The site on GrpE from Alphaproteobacteria posed a mixed chemical problem: its strands presented methionine, phenylalanine and valine among polar glutamines, while the neighbouring helical surface put aspartates close to an arginine. An 84-residue minibinder had to accommodate both. None of these binders was made or assayed, so every structure and outcome here is a computed prediction.

Target sequence: MSAEPRPEATEPETGAAGPEVEGVAESGAAGATDDAALAAALERVAELEAETAKLKDQALRAMAETENIRRRSEREREDTAKYAISGFAKSLLDAADNLRRAIDAVPGEAVEADAALKTLVDGVAATERQLLAAFERHGVTRIEPVGEAFDPNFHQAMFELPGTGKPSGTIVQVVQPGYVLQGRLLRPAMVGVARGE

Starting binder: MKEKLEALAEEVERLASRATNSKAQSFFEFLANLLRTYKGDVKELLRILAQALRFFIKSDFDDYDDYYYKREAQRIKDYVEKLL

In silico complex, binder last:
């Protein structure tokens, strides 16, 4: 056996590989060295192909994860912009309540008897309408769910009333209106619900 | 009993007028209106009041002022339950 197969330790980077030439491992050290170098080169190609496939798989997974993060980040940015006014809108809900309360505090007969009081109430009502219109333009919607079925995602039941003639769980009274911002709850409506019969 | 319910209505109306929290103010205004306008059986009125007060006391509020109104609601609930 030729005792001296010395692999060619380094491979110069070459273009496309030509066909392999198989020599009979006879005729001196040069032939045996050529066969060993070829076998080492083929094994190295297989290792590099496996490493390349692994790196390609890792790159594809990283690219997929990057795209998922980008898509999630874009949705989060859109949601942030959509809900940026949430804290401000919440701080104005008491003002909206107080406008309604001011209107409701005046008896109808007093308004009919006093033109100055009617002018004041009409002005407050116009202000309420303007505030609610501004809310609507920014995606804030009032919930006054009289006649609807109770929904714990949007309503808070404070009590049950008997003798309403409505099915159990029907909202028969709104104690305080609720508000949503673009479908997300700002404040639940405080309601009274029917207790069957 | 009627005098007691009227005195309670006046007290609840005072709480409503002094409330700085819109939820508390709306709630006590509702109770006062119920006391003033309910036409049914007095014991059923008292049960409705107690139930509403219980829900109010157990409600989550956002403000530190909620403790004051919850204490007042508890005091009124105890009084209402004593009348039952």
């Amino acid at each position: 056996m030729s005792a001296e197969p010395r692999p060619e330790a380094t491979e110069p980077e070459t273009g496309a590989a030509g066909p392999e030439v198989e020599g009979v491992a006879e005729s001196g050290a040069a032939g045996a060295t050529d066969d060993a170098a070829l076998a080492a080169a083929l094994e190295r190609v297989a290792e590099l192909e496996a490493e390349t496939a692994k790196l390609k798989d890792q790159a594809l997974r990283a690219m997929a994860e990057t795209e998922n993060i980008r898509r999630r980040s874009e949705r989060e940015r859109e949601d942030t912009a959509k809900y940026a006014i949430s804290g401000f809108a919440k701080s104005l809900l008491d003002a909206a309540d107080n406008l309604r309360r001011a209107i409701d505090a005046v008896p109808g007969e007093a308004v009919e008897a006093d033109a100055a009081l009617k002018t004041l109430v009409d002005g407050v009502a116009a202000t309420e309408r303007q505030l609610l219109a501004a809310f609507e333009r920014h995606g804030v919607t009032r919930i006054e769910p009289v006649g609807e079925a109770f929904d714990p995602n949007f309503h808070q039941a404070m009590f049950e009333l008997p003798g309403t003639g409505k099915p159990s769980g029907t909202i028969v009274q709104v104690v305080q209106p609720g508000y949503v911002l673009q479908g997300r709850l700002l404040r639940p409506a405080m309601v009274g619900v029917a207790r069957g019969e | 009993m009627k005098e007691k319910l009227e005195a309670l209505a006046e007290e609840v109306e005072r709480l409503a007028s002094r409330a700085t929290n819109s939820k508390a103010q709306s709630f006590f205004e509702f109770l006062a209106n119920l006391l003033r306008t309910y036409k049914g059986d007095v014991k059923e009125l008292l049960r409705i009041l107690a139930q509403a007060l219980r829900f109010f006391i157990k409600s989550d509020f956002d403000d530190y002022d909620d403790y004051y109104y919850k204490r007042e609601a508890q005091r009124i609930k105890d009084y209402v339950e004593k009348l039952l």

The starting binder met the site with helices 2 and 3. Each candidate was built from, and compared with, the baseline, meaning the best design up to that point.

## Candidate 1: positions 25, 30, 48 and 56

The variant with isoleucine in place of Gln25, methionine in place of Phe30, lysine in place of Ile48 and isoleucine in place of Phe56 showed greatly reduced predicted binding and was dropped. Gln25 had rested against target Arg101, while the other three covered the target's strands: Phe30 at Phe159, Gln173 and Val175, Ile48 at Leu161, and Phe56 at Met158. The variant could not be placed reliably. Disrupted hydrophobic packing was a plausible cause, but no single mutation could be blamed.

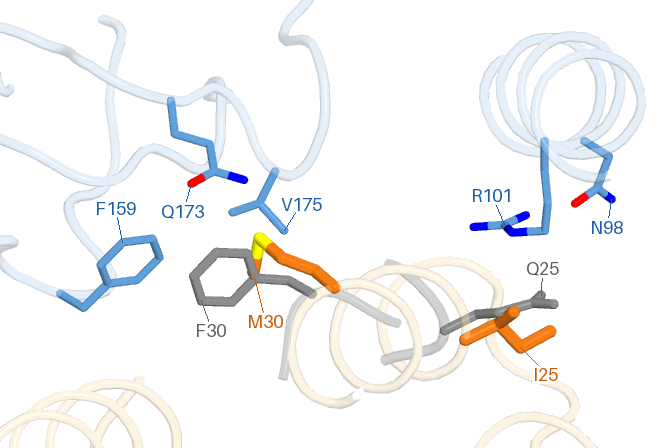
Methionine at 30 and isoleucine at 25, laid onto the earlier pose, with old side chains gray, new ones orange, and target residues including Arg101 and Phe159 blue. The close-ups each come from a single predicted structure, whose polar contacts are dashed; the text counts only contacts that most of the models share.

## Candidate 2: position 23

Modelling glutamine in place of Lys23 suggested better binding, and the mutation joined the baseline. The lysine, on helix 2, had touched target Met190; glutamine kept that contact and added target Arg187. A neutral amide probably sat more comfortably beside arginine than another positive charge did.

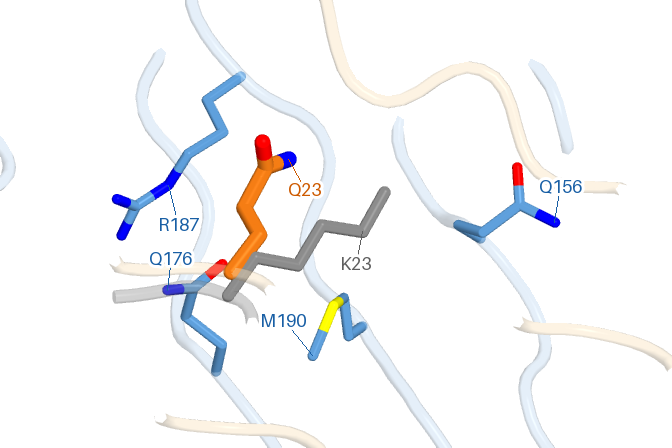
Glutamine in place of Lys23, with target Arg187 and Met190.

## Candidate 3: position 61

Putting glutamine in place of Phe61 was expected to weaken binding, so phenylalanine stayed. Neither residue made steady target contact from this loop, and binder Phe55 even gained a contact with target Ala157. The contacts did not explain the loss.

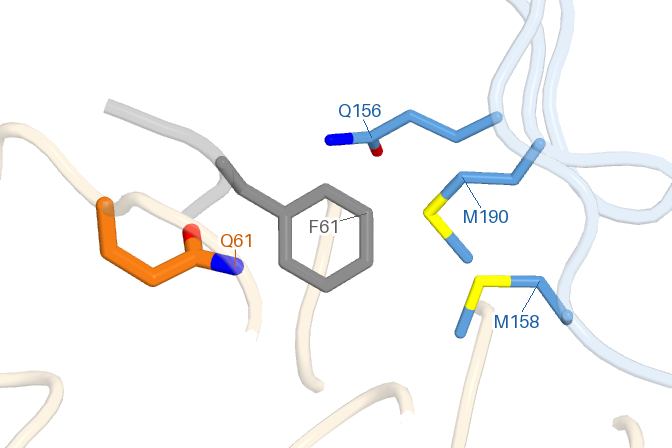
Glutamine in place of Phe61, with target Gln156, Met158 and Met190.

## Candidate 4: position 12

Against the baseline, threonine in place of Val12 was a predicted tie and was not kept. This helix 1 position had no lasting target contact either way. Binder Phe55 lost touch with target Phe159, at no apparent cost.

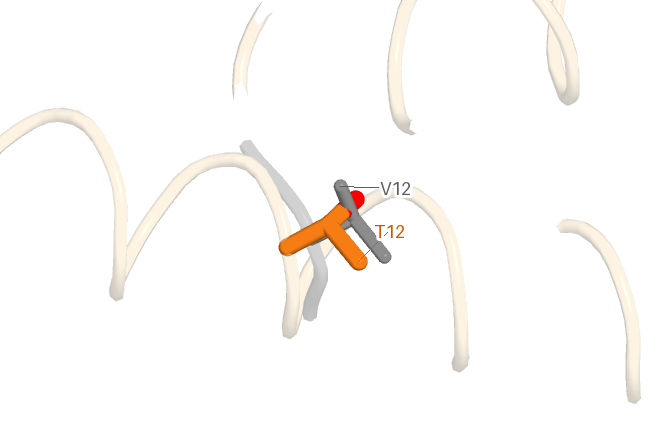
Threonine in place of Val12, with no target residue close enough to draw.

## Candidate 5: positions 22, 29, 44 and 52

With glutamate in place of Ser22, histidine in place of Glu29, aspartate in place of Glu44 and glutamate in place of Ala52, computed affinity turned out far lower, and all four were discarded. Ser22 had hydrogen-bonded to target Asp97 and Gln176, and Glu29 had formed a salt bridge with target Arg101; the other two only grazed the target. No dependable pose emerged. A carboxylate near target Asp94 and Asp97 could have been repelled, and losing the salt bridge may have compounded that.

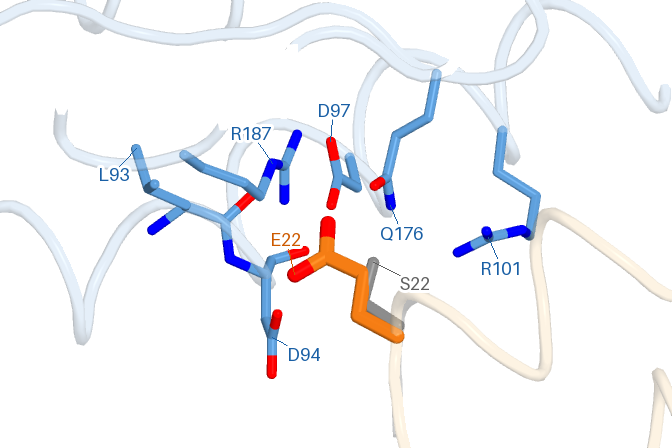
Glutamate in place of Ser22, laid onto the earlier pose, with target Asp94, Asp97 and Gln176.

## Candidate 6: positions 22, 29, 30 and 51

This candidate carried asparagine in place of Ser22, glutamine in place of Glu29, and leucine in place of both Phe30 and Gln51. The prediction was a large loss of affinity, leaving the baseline unchanged. The complex was too uncertain to interpret, but glutamine lacked the charge for Glu29's salt bridge, and leucine could reproduce neither Phe30's ring nor Gln51's hydrogen bonds to target Glu160. Any of these, or the larger residue at 22, might have contributed.

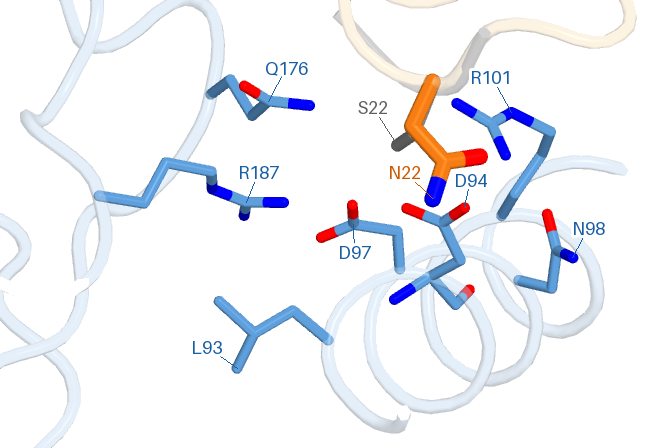
Asparagine in place of Ser22, laid onto the earlier pose, with target Asp94, Asp97 and Gln176.

## Candidate 7: position 55

The variant with glutamine in place of Phe55 showed improved predicted binding and became the baseline. The ring had lain against target Met158 and Phe159, whereas glutamine touched only Met158. Binder Phe56 lost its Met158 contact, but binder Ala52 now packed against Phe159 and made a backbone-to-backbone hydrogen bond with Met158. Removing the bulky ring may have let helix 3 settle closer to the strand.

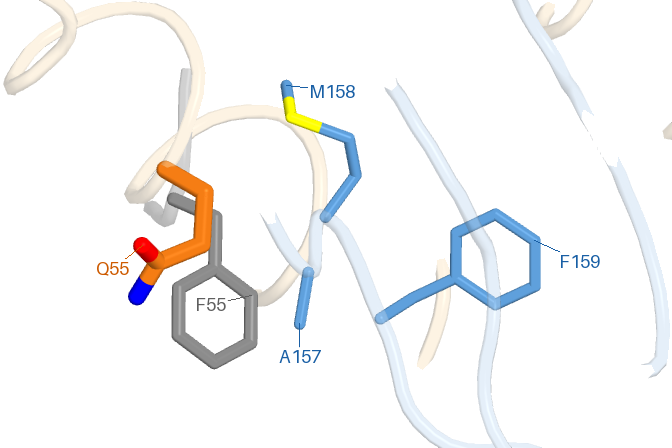
Glutamine in place of Phe55, with target Ala157, Met158 and Phe159.

## Candidate 8: position 26

Modelling aspartate in place of Ser26 suggested essentially unchanged binding, so serine remained. Serine had hydrogen-bonded to target Arg101 and Gln176. Aspartate kept the Gln176 bond and formed a salt bridge with Arg101, but also sat near target Asp97. Attraction and repulsion may have roughly cancelled.

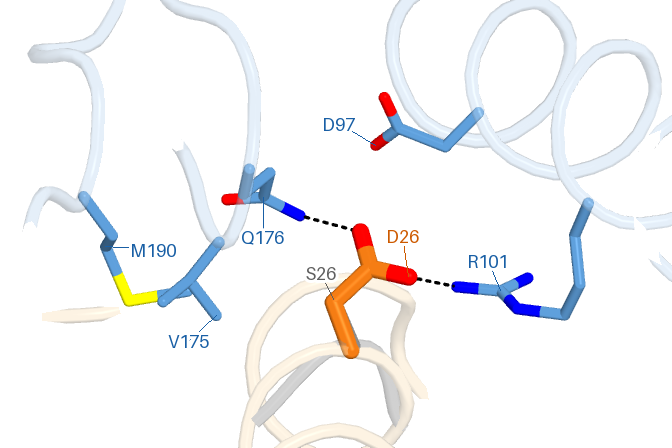
Aspartate in place of Ser26, with target Asp97, Arg101 and Gln176.

## Candidate 9: positions 23, 26, 29 and 51

Introducing glutamate in place of Gln23, lysine in place of Ser26, tyrosine in place of Glu29 and phenylalanine in place of Gln51 was expected to make binding much weaker, and none was retained. There was no trustworthy pose to inspect. Lysine would have brought positive charge toward target Arg101 just as Glu29's salt bridge disappeared, and phenylalanine could not replace Gln51's hydrogen bond to the target Glu160 backbone. Their separate effects remained unknown.

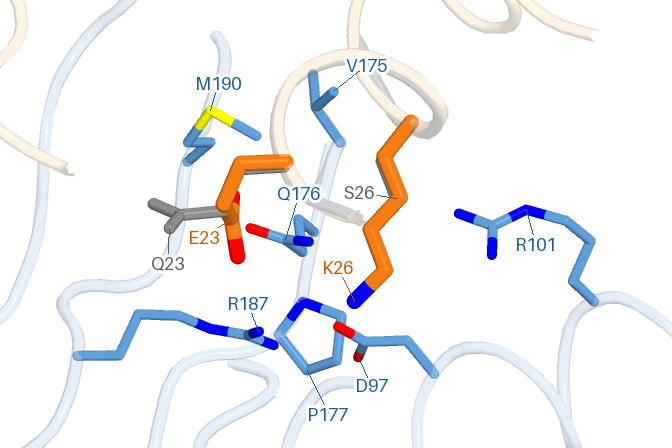
Lysine at 26 and glutamate at 23, laid onto the earlier pose, with target Arg101, Gln176 and Arg187.

## Candidate 10: position 25

Isoleucine in place of Gln25 likely tied with the baseline on predicted binding and was set aside. It still leaned on target Arg101, although hydrogen bonds to that arginine from binder positions 25 and 26 vanished. A new bond from binder Ser22 to target Asp94 perhaps compensated.

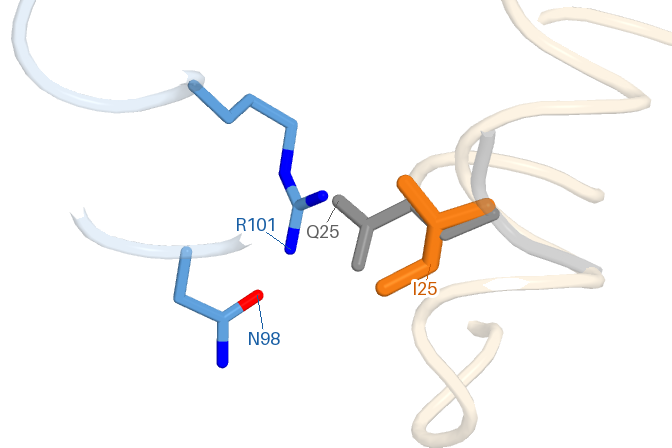
Isoleucine in place of Gln25, with target Asn98 and Arg101.

## Candidate 11: positions 25, 26, 30 and 55

With isoleucine in place of Gln25, aspartate in place of Ser26, histidine in place of Phe30 and alanine in place of Gln55, computed affinity came out higher, and all four entered the baseline. Histidine preserved the ring's packing against target Phe159, Gln173 and Val175 while adding a hydrogen bond to Gln173, a reasonable match for a partly polar patch. Ile25 touched target Arg101, Asp26 formed a salt bridge with it, and Ala55 still reached target Met158. Binder Ser22 also gained a hydrogen bond to Arg101, and binder Leu34 met Phe159.

Ile25 and Asp26 had each tied alone, which hinted at His30, Ala55 or a cooperative effect, but nothing separated those possibilities.

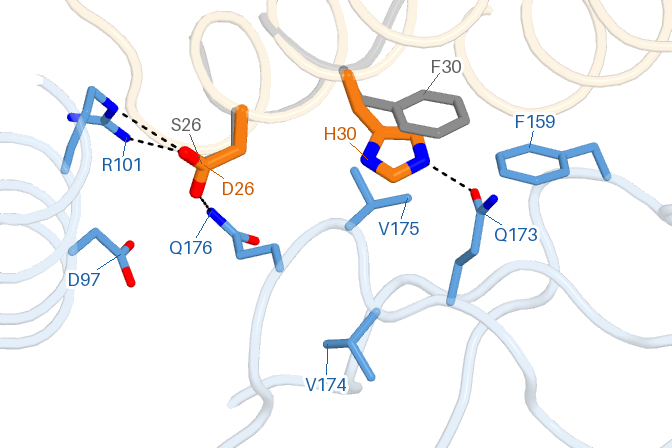
Aspartate at 26 and histidine at 30, with target Arg101, Phe159, Gln173 and Gln176.

## Candidate 12: position 26

Next came leucine in place of Asp26. The predicted outcome was a loss of affinity, so aspartate stayed. Leucine lay against target Asp97, Arg101 and Gln176 but gave up the salt bridge and hydrogen bond. Since serine and aspartate had performed alike, polar bonding seemed to matter more here than charge itself.

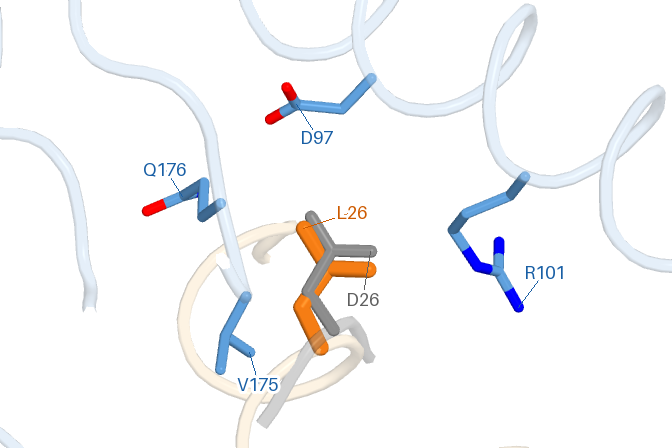
Leucine in place of Asp26, with target Asp97, Arg101 and Gln176.

## Candidate 13: position 18

The variant with glutamate in place of Arg18 showed about the same predicted binding and was not adopted. Neither side chain steadily engaged the target from helix 1, which probably made the charge reversal harmless.

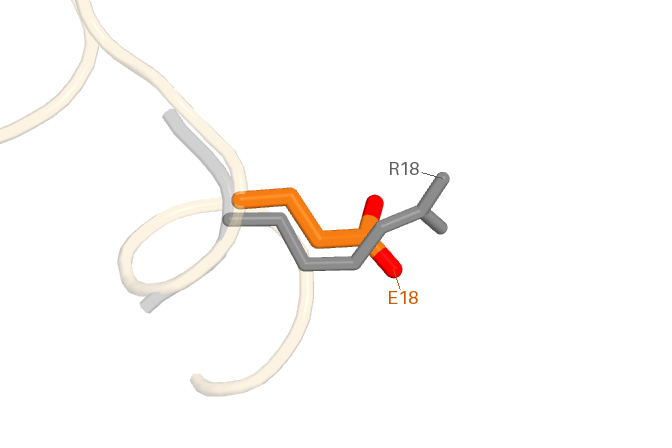
Glutamate in place of Arg18, with no target residue close enough to draw.

## Candidate 14: position 27

Modelling leucine in place of Phe27 suggested no real change in binding, and phenylalanine was retained. Leucine maintained the contact with target Met158 and also reached target Val175, so an aromatic ring appeared dispensable here.

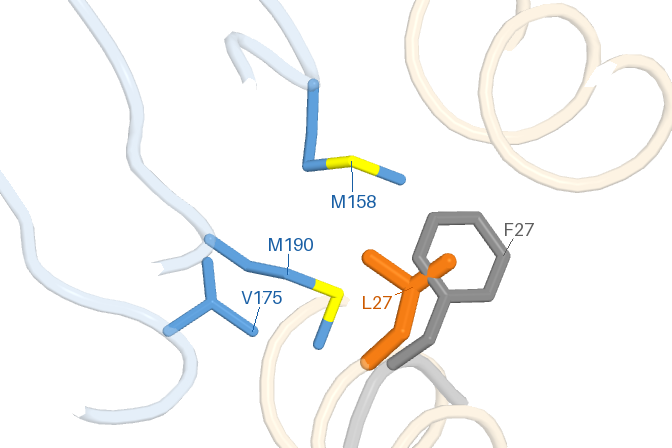
Leucine in place of Phe27, with target Met158, Val175 and Met190.

## Candidate 15: position 38

Putting phenylalanine in place of Tyr38 was expected to make binding weaker, and it was rejected. The loop tyrosine had only brushed target Pro162, and phenylalanine made no steady contact. So faint a contact hardly explained why the hydroxyl mattered.

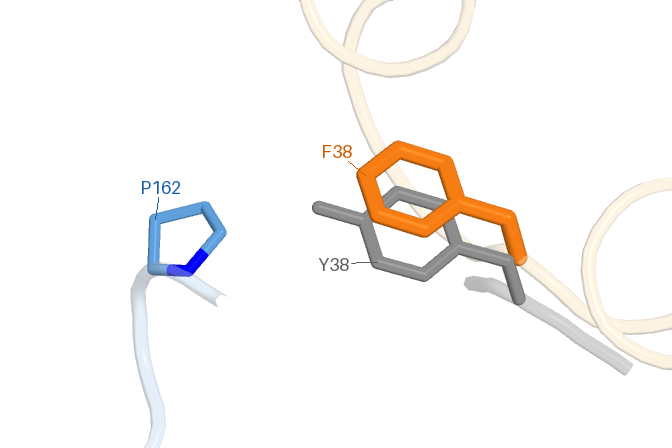
Phenylalanine in place of Tyr38, with target Pro162.

## Candidate 16: position 12

Tried on the updated baseline, threonine in place of Val12 was again a predicted tie and was left out. As before, neither residue held any steady contact with the target.

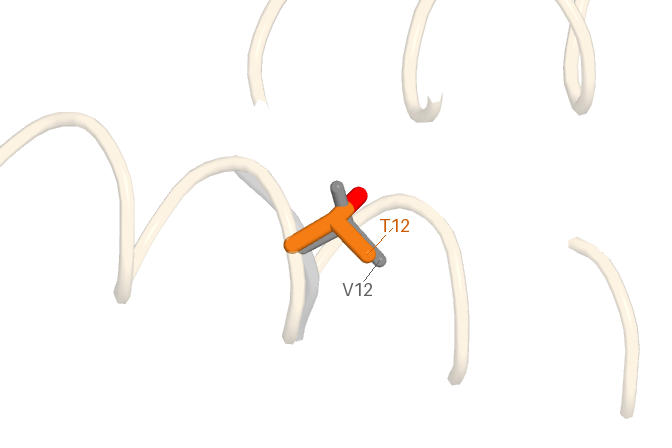
Threonine in place of Val12, with no target residue within drawing range.

## The final design and what the target wants

Candidate 11 was the best overall, with predicted binding far better than the start. It carried Gln23, Ile25, Asp26, His30 and Ala55.

Final binder: MKEKLEALAEEVERLASRATNSQAIDFFEHLANLLRTYKGDVKELLRILAQALRAFIKSDFDDYDDYYYKREAQRIKDYVEKLL

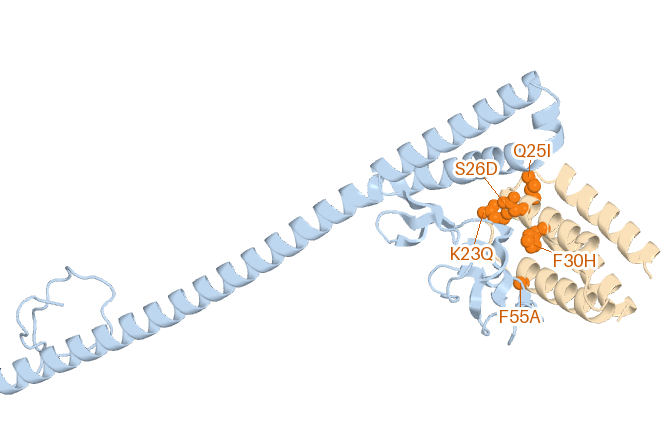
The final complex, with the target pale blue, the binder pale orange and side chains that differ from the start as orange spheres.

On binder helix 2, the predictions favored polar partners for the target's charged patch: serine at 22, neutral glutamine at 23, serine or aspartate at 26, and glutamate at 29 opposite target Arg101. Position 25 accepted glutamine or isoleucine. Toward the strands, they favored a hydrophobic residue at 27 and a ring at 30, with histidine also able to bond to target Gln173. On helix 3, the preferred pattern was hydrophobic Ile48, hydrogen-bonding Gln51, small Ala52 and something less bulky than phenylalanine at 55. Evidence for 22, 29, 30, 48, 51 and 52 came only from contacts and grouped mutations, so it was less certain.

The predictions argued against leucine at 26, against replacing Tyr38 with phenylalanine or Phe61 with glutamine despite their scant contact, and most strongly against combinations that disturbed several hydrophobic contacts at once or removed the Glu29 salt bridge along with neighbouring polar partners.